Student: The target is a putative isochorismatase family protein from an uncultured archaeon: MKKAIIVADMLNDFVTGRLGSVRAQKIVPNIANLIKKARKQGIPIIYLRDVHTPTDREMKIWGEHAMKGTKGSEIIPELKPESADIVIEKRWYGGFPNTGLPEILKKMGIDTLIFTGVSTDICIQNDVAFAYFSGFDTIVLRDSTASIDEEAHEYALKYMKNIYGTEITTSDRVL

The starting binder is a nanobody: DVQLQASGGGSVQAGGSLRLSCVASQNVSDFSLVGWYRQVPGSQRERVALIYGGRIRYAGSVEGRFTISRDNAKNSIYLQMNNLKPEDSAVYYCRAERVAEYWGQGTQVTVSS

A model of the two together, with the target as the first chain:
Amino acid sequence: MKKAIIVADMLNDFVTGRLGSVRAQKIVPNIANLIKKARKQGIPIIYLRDVHTPTDREMKIWGEHAMKGTKGSEIIPELKPESADIVIEKRWYGGFPNTGLPEILKKMGIDTLIFTGVSTDICIQNDVAFAYFSGFDTIVLRDSTASIDEEAHEYALKYMKNIYGTEITTSDRVL
Amino acid sequence: DVQLQASGGGSVQAGGSLRLSCVASQNVSDFSLVGWYRQVPGSQRERVALIYGGRIRYAGSVEGRFTISRDNAKNSIYLQMNNLKPEDSAVYYCRAERVAEYWGQGTQVTVSS
Repeated sequence: MKKAIIVADMLNDFVTGRLGSVRAQKIVPNIANLIKKARKQGIPIIYLRDVHTPTDREMKIWGEHAMKGTKGSEIIPELKPESADIVIEKRWYGGFPNTGLPEILKKMGIDTLIFTGVSTDICIQNDVAFAYFSGFDTIVLRDSTASIDEEAHEYALKYMKNIYGTEITTSDRVL
Repeated sequence: DVQLQASGGGSVQAGGSLRLSCVASQNVSDFSLVGWYRQVPGSQRERVALIYGGRIRYAGSVEGRFTISRDNAKNSIYLQMNNLKPEDSAVYYCRAERVAEYWGQGTQVTVSS
């Protein structure tokens, strides 16, 4: 079993900016502690980073957010990637479509993905779906994922467990 | 430091209507999320309606009967409650957030059979 940590969309716009929330802020310490521990164990850290242009389809739904070249699209300072970490830019609710992510995971021999970040019911749920379809085992950390809506968060966790066999656990148990 | 003042609660017979208002001490357009929650004694606060990123979400139990709206010129958030039922009786709290979360003090809604 070879694991990688996914840190999805912990960007200024999604934590404190236009689409920020207290729930997104509350998971930051848990993710920070997890990735520090994971690095000491040689577990790869992979960041998924929304980077949009004005013509992206999401603009009609959410308005401008995480725009290329803006602070809104930058990973928050508290979780700043280190040189050995991998950063994947994406334009969709997930990091698999039209990115290098599937190829990188295959080359590294990764078979299990541990998901953290935002939003549980949007990007996390879609990434878990793609990972499942691609043959990966999936783990989602309930204390290291968040949604703007607590009910949606819990429903998404239940959905992923029931539909994809996703392991739901916590940042202090997973490593 | 943001202050939210909720008003508009009261007693009404089942089938009636009420409109809740929440006035913020600063621009409501500055928040990523504004909304209404409700609480019955002995229970956790539950989401009634939210505006987030220009999108609206409702609790299933109120969809079609309640309407959330925002008036940026008046720094106000509203909840229009139609076809009220006894199970809608609760203290209603407005919420606003971005970096920090802020809550109004609550306004009581009582719906009699």

Numbering each chain sequentially, how does it sit?

Tutor: All structures and binding changes here are computational predictions, not observations. The binder's Ser32, in CDR1, and Tyr52, in CDR2, hold the target loop at Leu19 and Gly20. Its Arg47 and Arg57 form salt bridges with an acidic target patch of Asp121, Asp149 and Glu151. CDR3 lies along the target from Gly17 to Gln25.

Student: Binder Val99 makes a backbone hydrogen bond to target Gln25. What does Val99Arg do?

Tutor: Predicted affinity is about the same, so the baseline stays. Arginine keeps that bond and adds contact with target Thr16, apparently worth little.

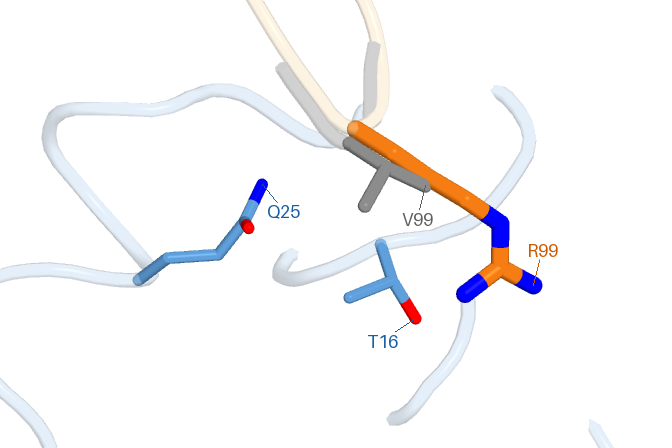
Val99Arg near target Thr16 and Gln25, with the old side chain gray, the new one orange and target residues blue. Each close-up shows one of several predicted models, with close polar atoms joined by dashes; only those that persist from model to model count as bonds in the text.

Student: And Arg55Pro, where the CDR2 arginine rests against target Ile61 and Trp62?

Tutor: Predicted affinity increases, and this mutant becomes the baseline. Proline keeps both contacts. Its compact, uncharged ring may suit these hydrophobic neighbors, or steady the loop.

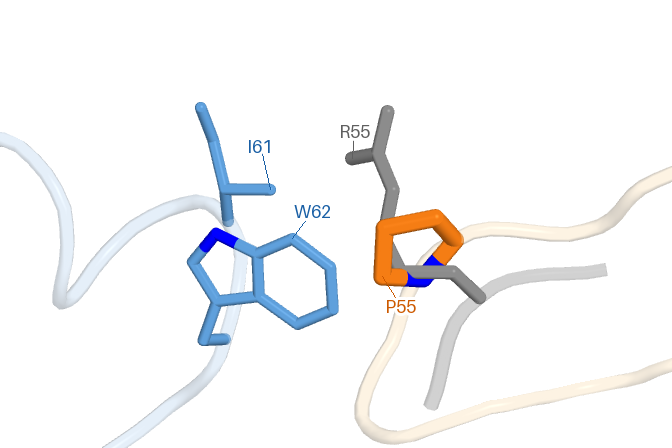
Arg55Pro beside target Ile61 and Trp62.

Student: What about Ser32Asn/Tyr52Phe? The old residues hydrogen-bond to the target backbone at Gly20 and Leu19, respectively.

Tutor: It is predicted to bind worse. Asparagine bonds to the backbone of target Arg18 and Gly20. Phenylalanine keeps the ring contacts but loses the Leu19 bond, and binder Arg98 loses contacts too. The missing hydroxyl may matter, though neither mutation is isolated.

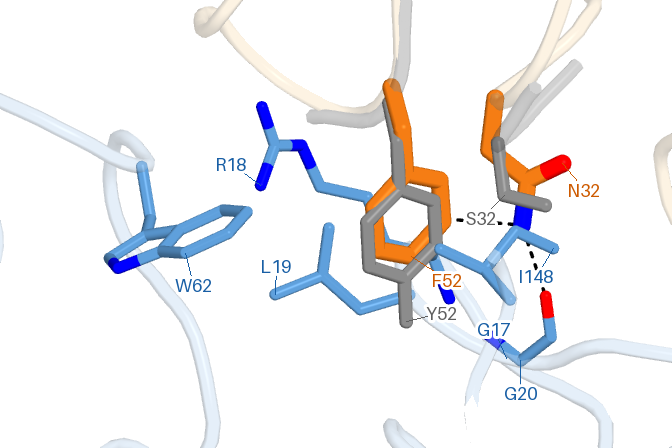
Ser32Asn/Tyr52Phe with target Arg18, Leu19, Gly20 and Trp62.

Student: Binder Leu50, in CDR2, lies against target Asp149. How does Leu50Ile fare?

Tutor: It is predicted to be tolerated, without displacing the baseline. Isoleucine only grazes target Ile148 and Asp149, while binder Gly53 gains a backbone hydrogen bond to target Arg18, perhaps compensating.

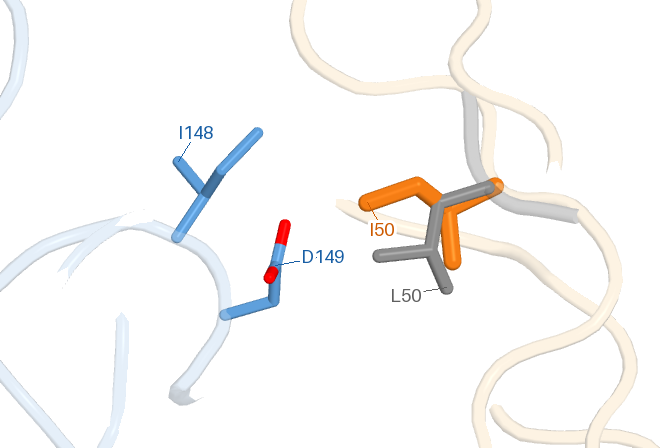
Leu50Ile near target Ile148 and Asp149.

Student: Val99Tyr/Glu101Met changes CDR3 residues touching target Gln25 and Val22. What happens?

Tutor: Predicted binding is weaker. Tyrosine meets target Thr16 but loses the Gln25 bond, while methionine stays on Val22. Binder Glu97 also loses its salt bridge to target Arg23, so the pair may unsettle CDR3.

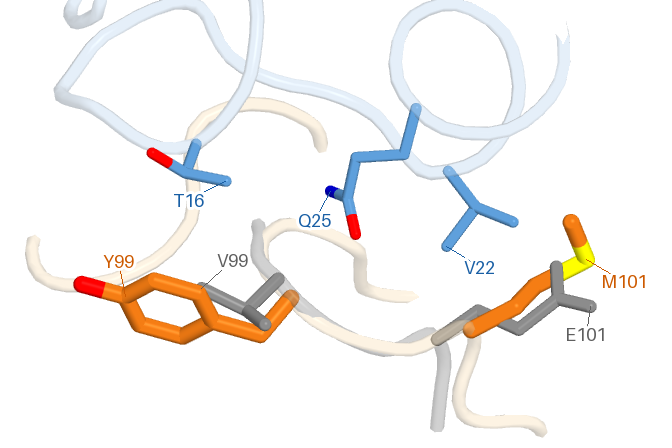
Val99Tyr/Glu101Met with target Thr16, Val22 and Gln25.

Student: What of Arg57Leu/Arg98Gln?

Tutor: Binder Arg57 pairs with target Asp121 and touches Ile148, while binder Arg98 hydrogen-bonds to target Thr16, Gly17 and Gln25. The mutant ranks lower. Leucine retains only the Ile148 contact, and glutamine merely brushes the surface. Either loss of polar contacts could be responsible.

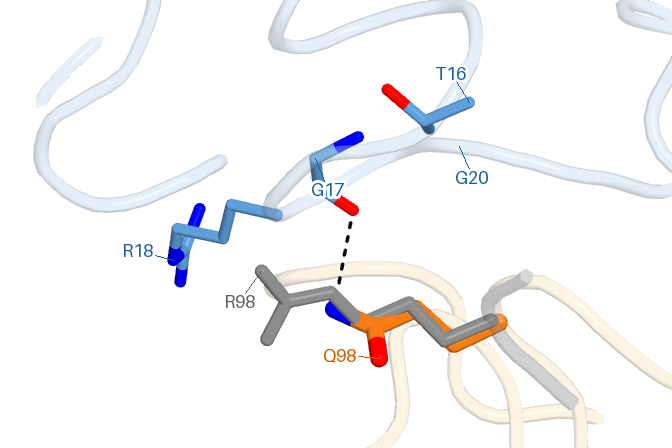
Arg98Gln near target Thr16, Gly17, Arg18 and Gly20.

Student: Binder Glu97, in CDR3, sits against target Ser21 and Val22, bonds to Val22's backbone and pairs with Arg23. What does Glu97Tyr do?

Tutor: Predicted affinity decreases sharply. Tyrosine instead contacts target Gly20 and Gln25, and binder Ser32 loses its Gly20 bond. The ring probably cannot fit where the carboxylate sits.

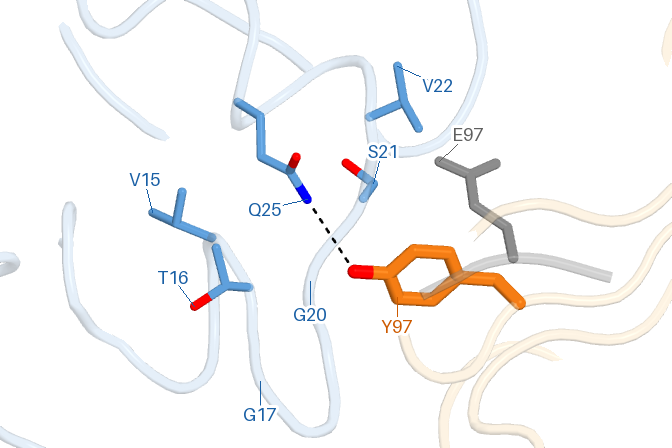
Glu97Tyr with target Gly20, Ser21, Val22 and Gln25.

Student: And Glu97Leu, replacing the same glutamate?

Tutor: It is predicted to bind far worse. No reliable arrangement of the complex emerges, so I can only infer that a nonpolar side chain cannot replace the hydrogen bond to the target backbone.

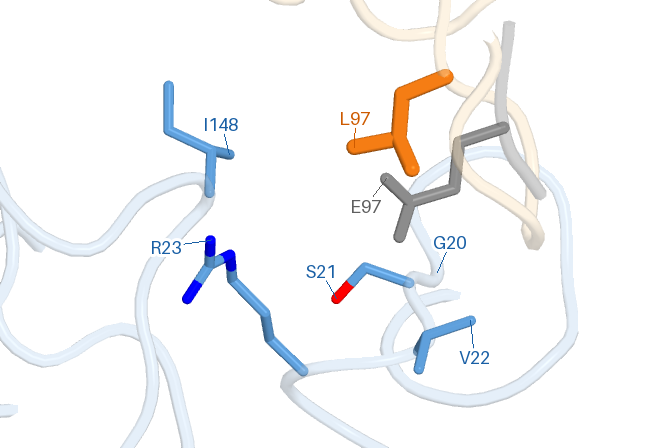
Glu97Leu near target Ser21, Val22 and Arg23.

Student: Glu97Val/Glu101Met replaces both glutamates touching target Val22. How does it rank?

Tutor: Far lower, and the binder's placement is uncertain. Losing the carboxylate at 97 is a plausible cause, although this pair doesn't separate the mutations.

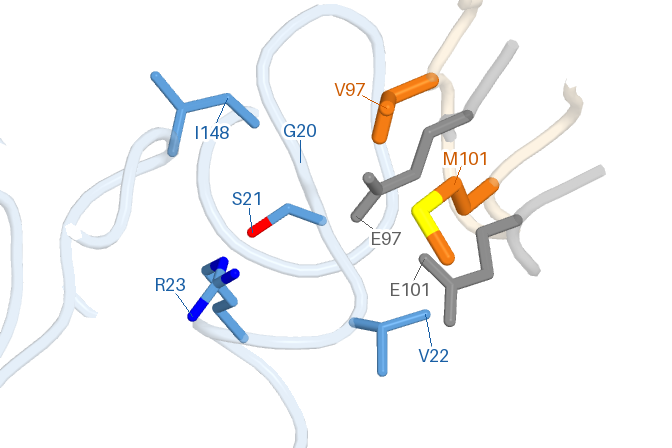
Glu97Val/Glu101Met near target Ser21, Val22 and Arg23.

Student: What about Glu97Asp, at that same site by target Val22 and Arg23?

Tutor: Predicted binding is stronger, and the mutation joins the baseline. Aspartate keeps the Ser21 and Val22 contacts and the backbone bond, without the Arg23 salt bridge. A short carboxylate accepting that hydrogen bond seems to matter more than the ion pair.

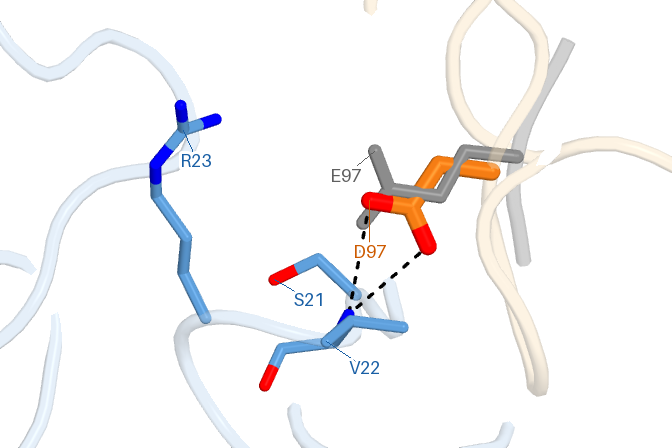
Glu97Asp beside target Ser21, Val22 and Arg23.

Student: On this baseline, binder Val99 still bonds to target Gln25. What does Val99Arg do here?

Tutor: Predicted binding is essentially unchanged, so valine stays. Arginine gains contact with target Thr16 and gives up the Gln25 bond, possibly an even trade.

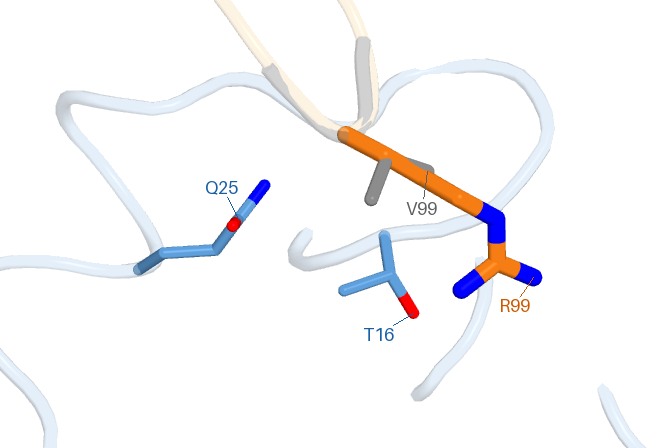
Val99Arg with target Thr16 and Gln25.

Student: And Gly53Arg/Pro55Leu in CDR2? Glycine's backbone bonds to target Arg18, and proline touches target Ile61 and Trp62.

Tutor: The pair is predicted to be severely damaging, with no dependable pose to inspect. Glycine and proline both have unusual backbone preferences, so replacing them may distort the turn.

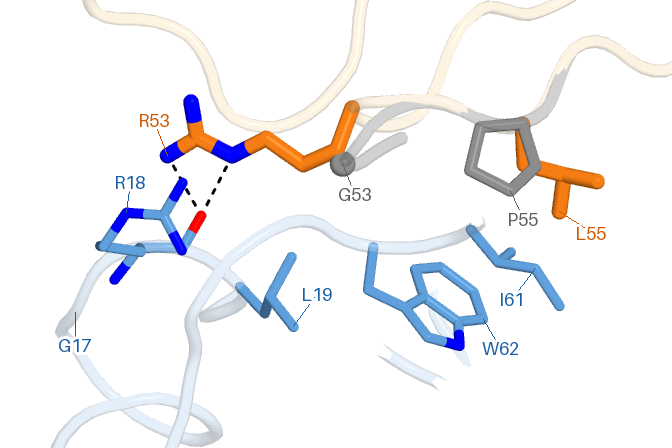
Gly53Arg/Pro55Leu near target Arg18, Ile61 and Trp62.

Student: How about Leu33Met/Val99Arg? The CDR1 leucine touches target Ile148, and valine has its bond to target Gln25.

Tutor: This is predicted to be advantageous, and both mutations enter the baseline. Methionine stays on Ile148, arginine trades Gln25 for target Thr16, and binder Asp97 loses its packing against target Val22. Since Val99Arg alone changes little, the gain likely needs methionine, alone or in combination. The contacts don't explain why.

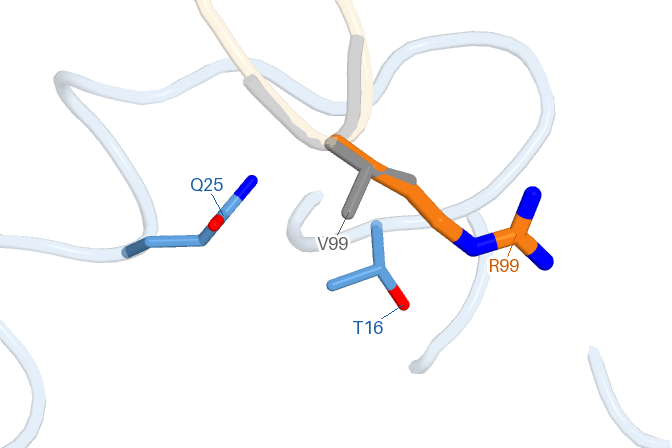
Val99Arg, from Leu33Met/Val99Arg, near target Thr16 and Gln25.

Student: What does Ser32Thr/Tyr52Val do? Both old residues bond to the target loop, and tyrosine lies against target Leu19, Trp62 and Ile148.

Tutor: Predicted binding is much weaker. Threonine keeps serine's contacts and adds others, but valine reaches only Ile148. Losing the aromatic ring and its hydroxyl is the likelier cause, though it isn't isolated.

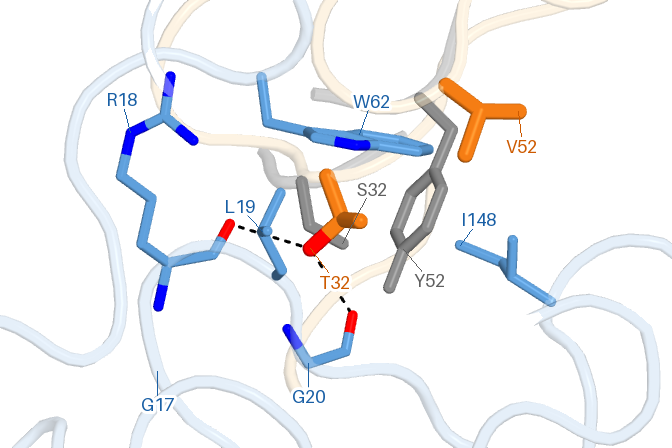
Ser32Thr/Tyr52Val with target Leu19, Gly20, Trp62 and Ile148.

Student: And Gly53Trp, at the glycine whose backbone bonds to target Arg18?

Tutor: Predicted affinity decreases. Tryptophan contacts target Arg18, Leu19 and Trp62 and bonds to Trp62's backbone, but the Arg18 bond disappears. The added contact may not repay the cost of disturbing a turn suited to glycine.

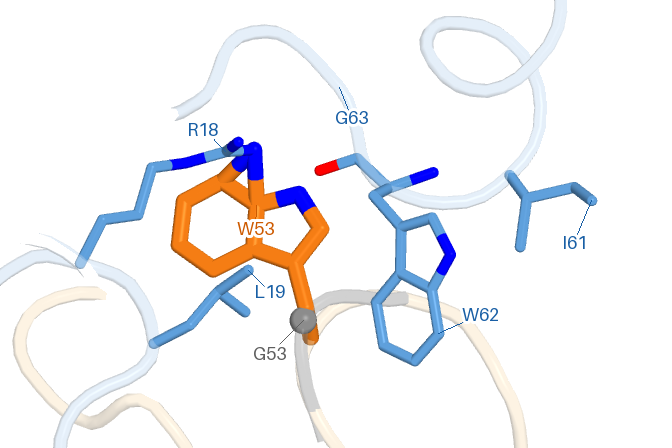
Gly53Trp beside target Arg18, Leu19 and Trp62.

Student: Binder Ala100, in CDR3, hardly reaches target Val22. What about Ala100Leu?

Tutor: It ranks about level, leaving the baseline in place. Leucine also just skims Val22, suggesting this position lies at the fringe of the interface.

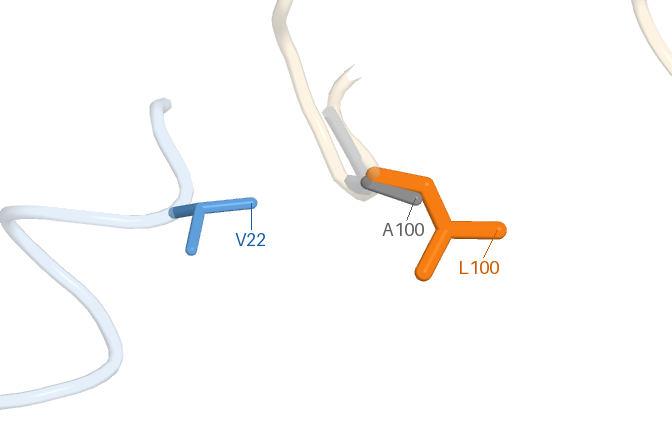
Ala100Leu near target Val22.

Student: And Ser32Glu, where serine touches target Leu19 and bonds to Gly20's backbone?

Tutor: The mutant is predicted to bind worse. Glutamate keeps the Leu19 contact and forms a salt bridge with target Arg18, but loses the Gly20 bond. It is probably too long for that close backbone interaction.

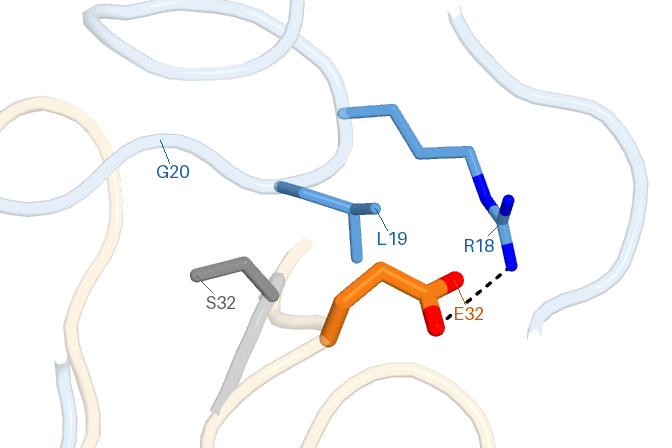
Ser32Glu with target Arg18, Leu19 and Gly20.

Student: Which design ranks highest overall?

Tutor: The one carrying Leu33Met/Arg55Pro/Glu97Asp/Val99Arg, which has a confidently modelled interface and is predicted to bind far better than the start: DVQLQASGGGSVQAGGSLRLSCVASQNVSDFSMVGWYRQVPGSQRERVALIYGGPIRYAGSVEGRFTISRDNAKNSIYLQMNNLKPEDSAVYYCRADRRAEYWGQGTQVTVSS

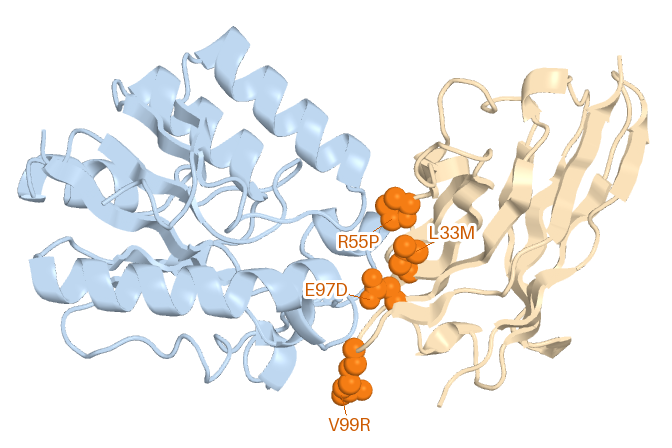
The whole final complex, with the target pale blue, the binder pale orange and side chains differing from the start as orange spheres.

Student: What does this target want from a binder?

Tutor: The predictions favor hydrogen bonds to the target backbone from Leu19 to Val22. On the binder, that means a small polar serine at 32, tyrosine at 52 and a carboxylate at 97, preferably aspartate. They also favor glycine at 53, proline at 55 against target Ile61 and Trp62, and methionine at 33 against target Ile148, at least alongside arginine at 99.

Binder Arg47 and Arg57 complement the acidic patch, and Arg98 holds the target loop near Gly17, though none is changed alone. Positions 50 and 100 tolerate the nonpolar swaps tried. Above all, the predictions argue against nonpolar or aromatic residues at 97, and also against bulk at 53, glutamate at 32, and changing 32 and 52 together.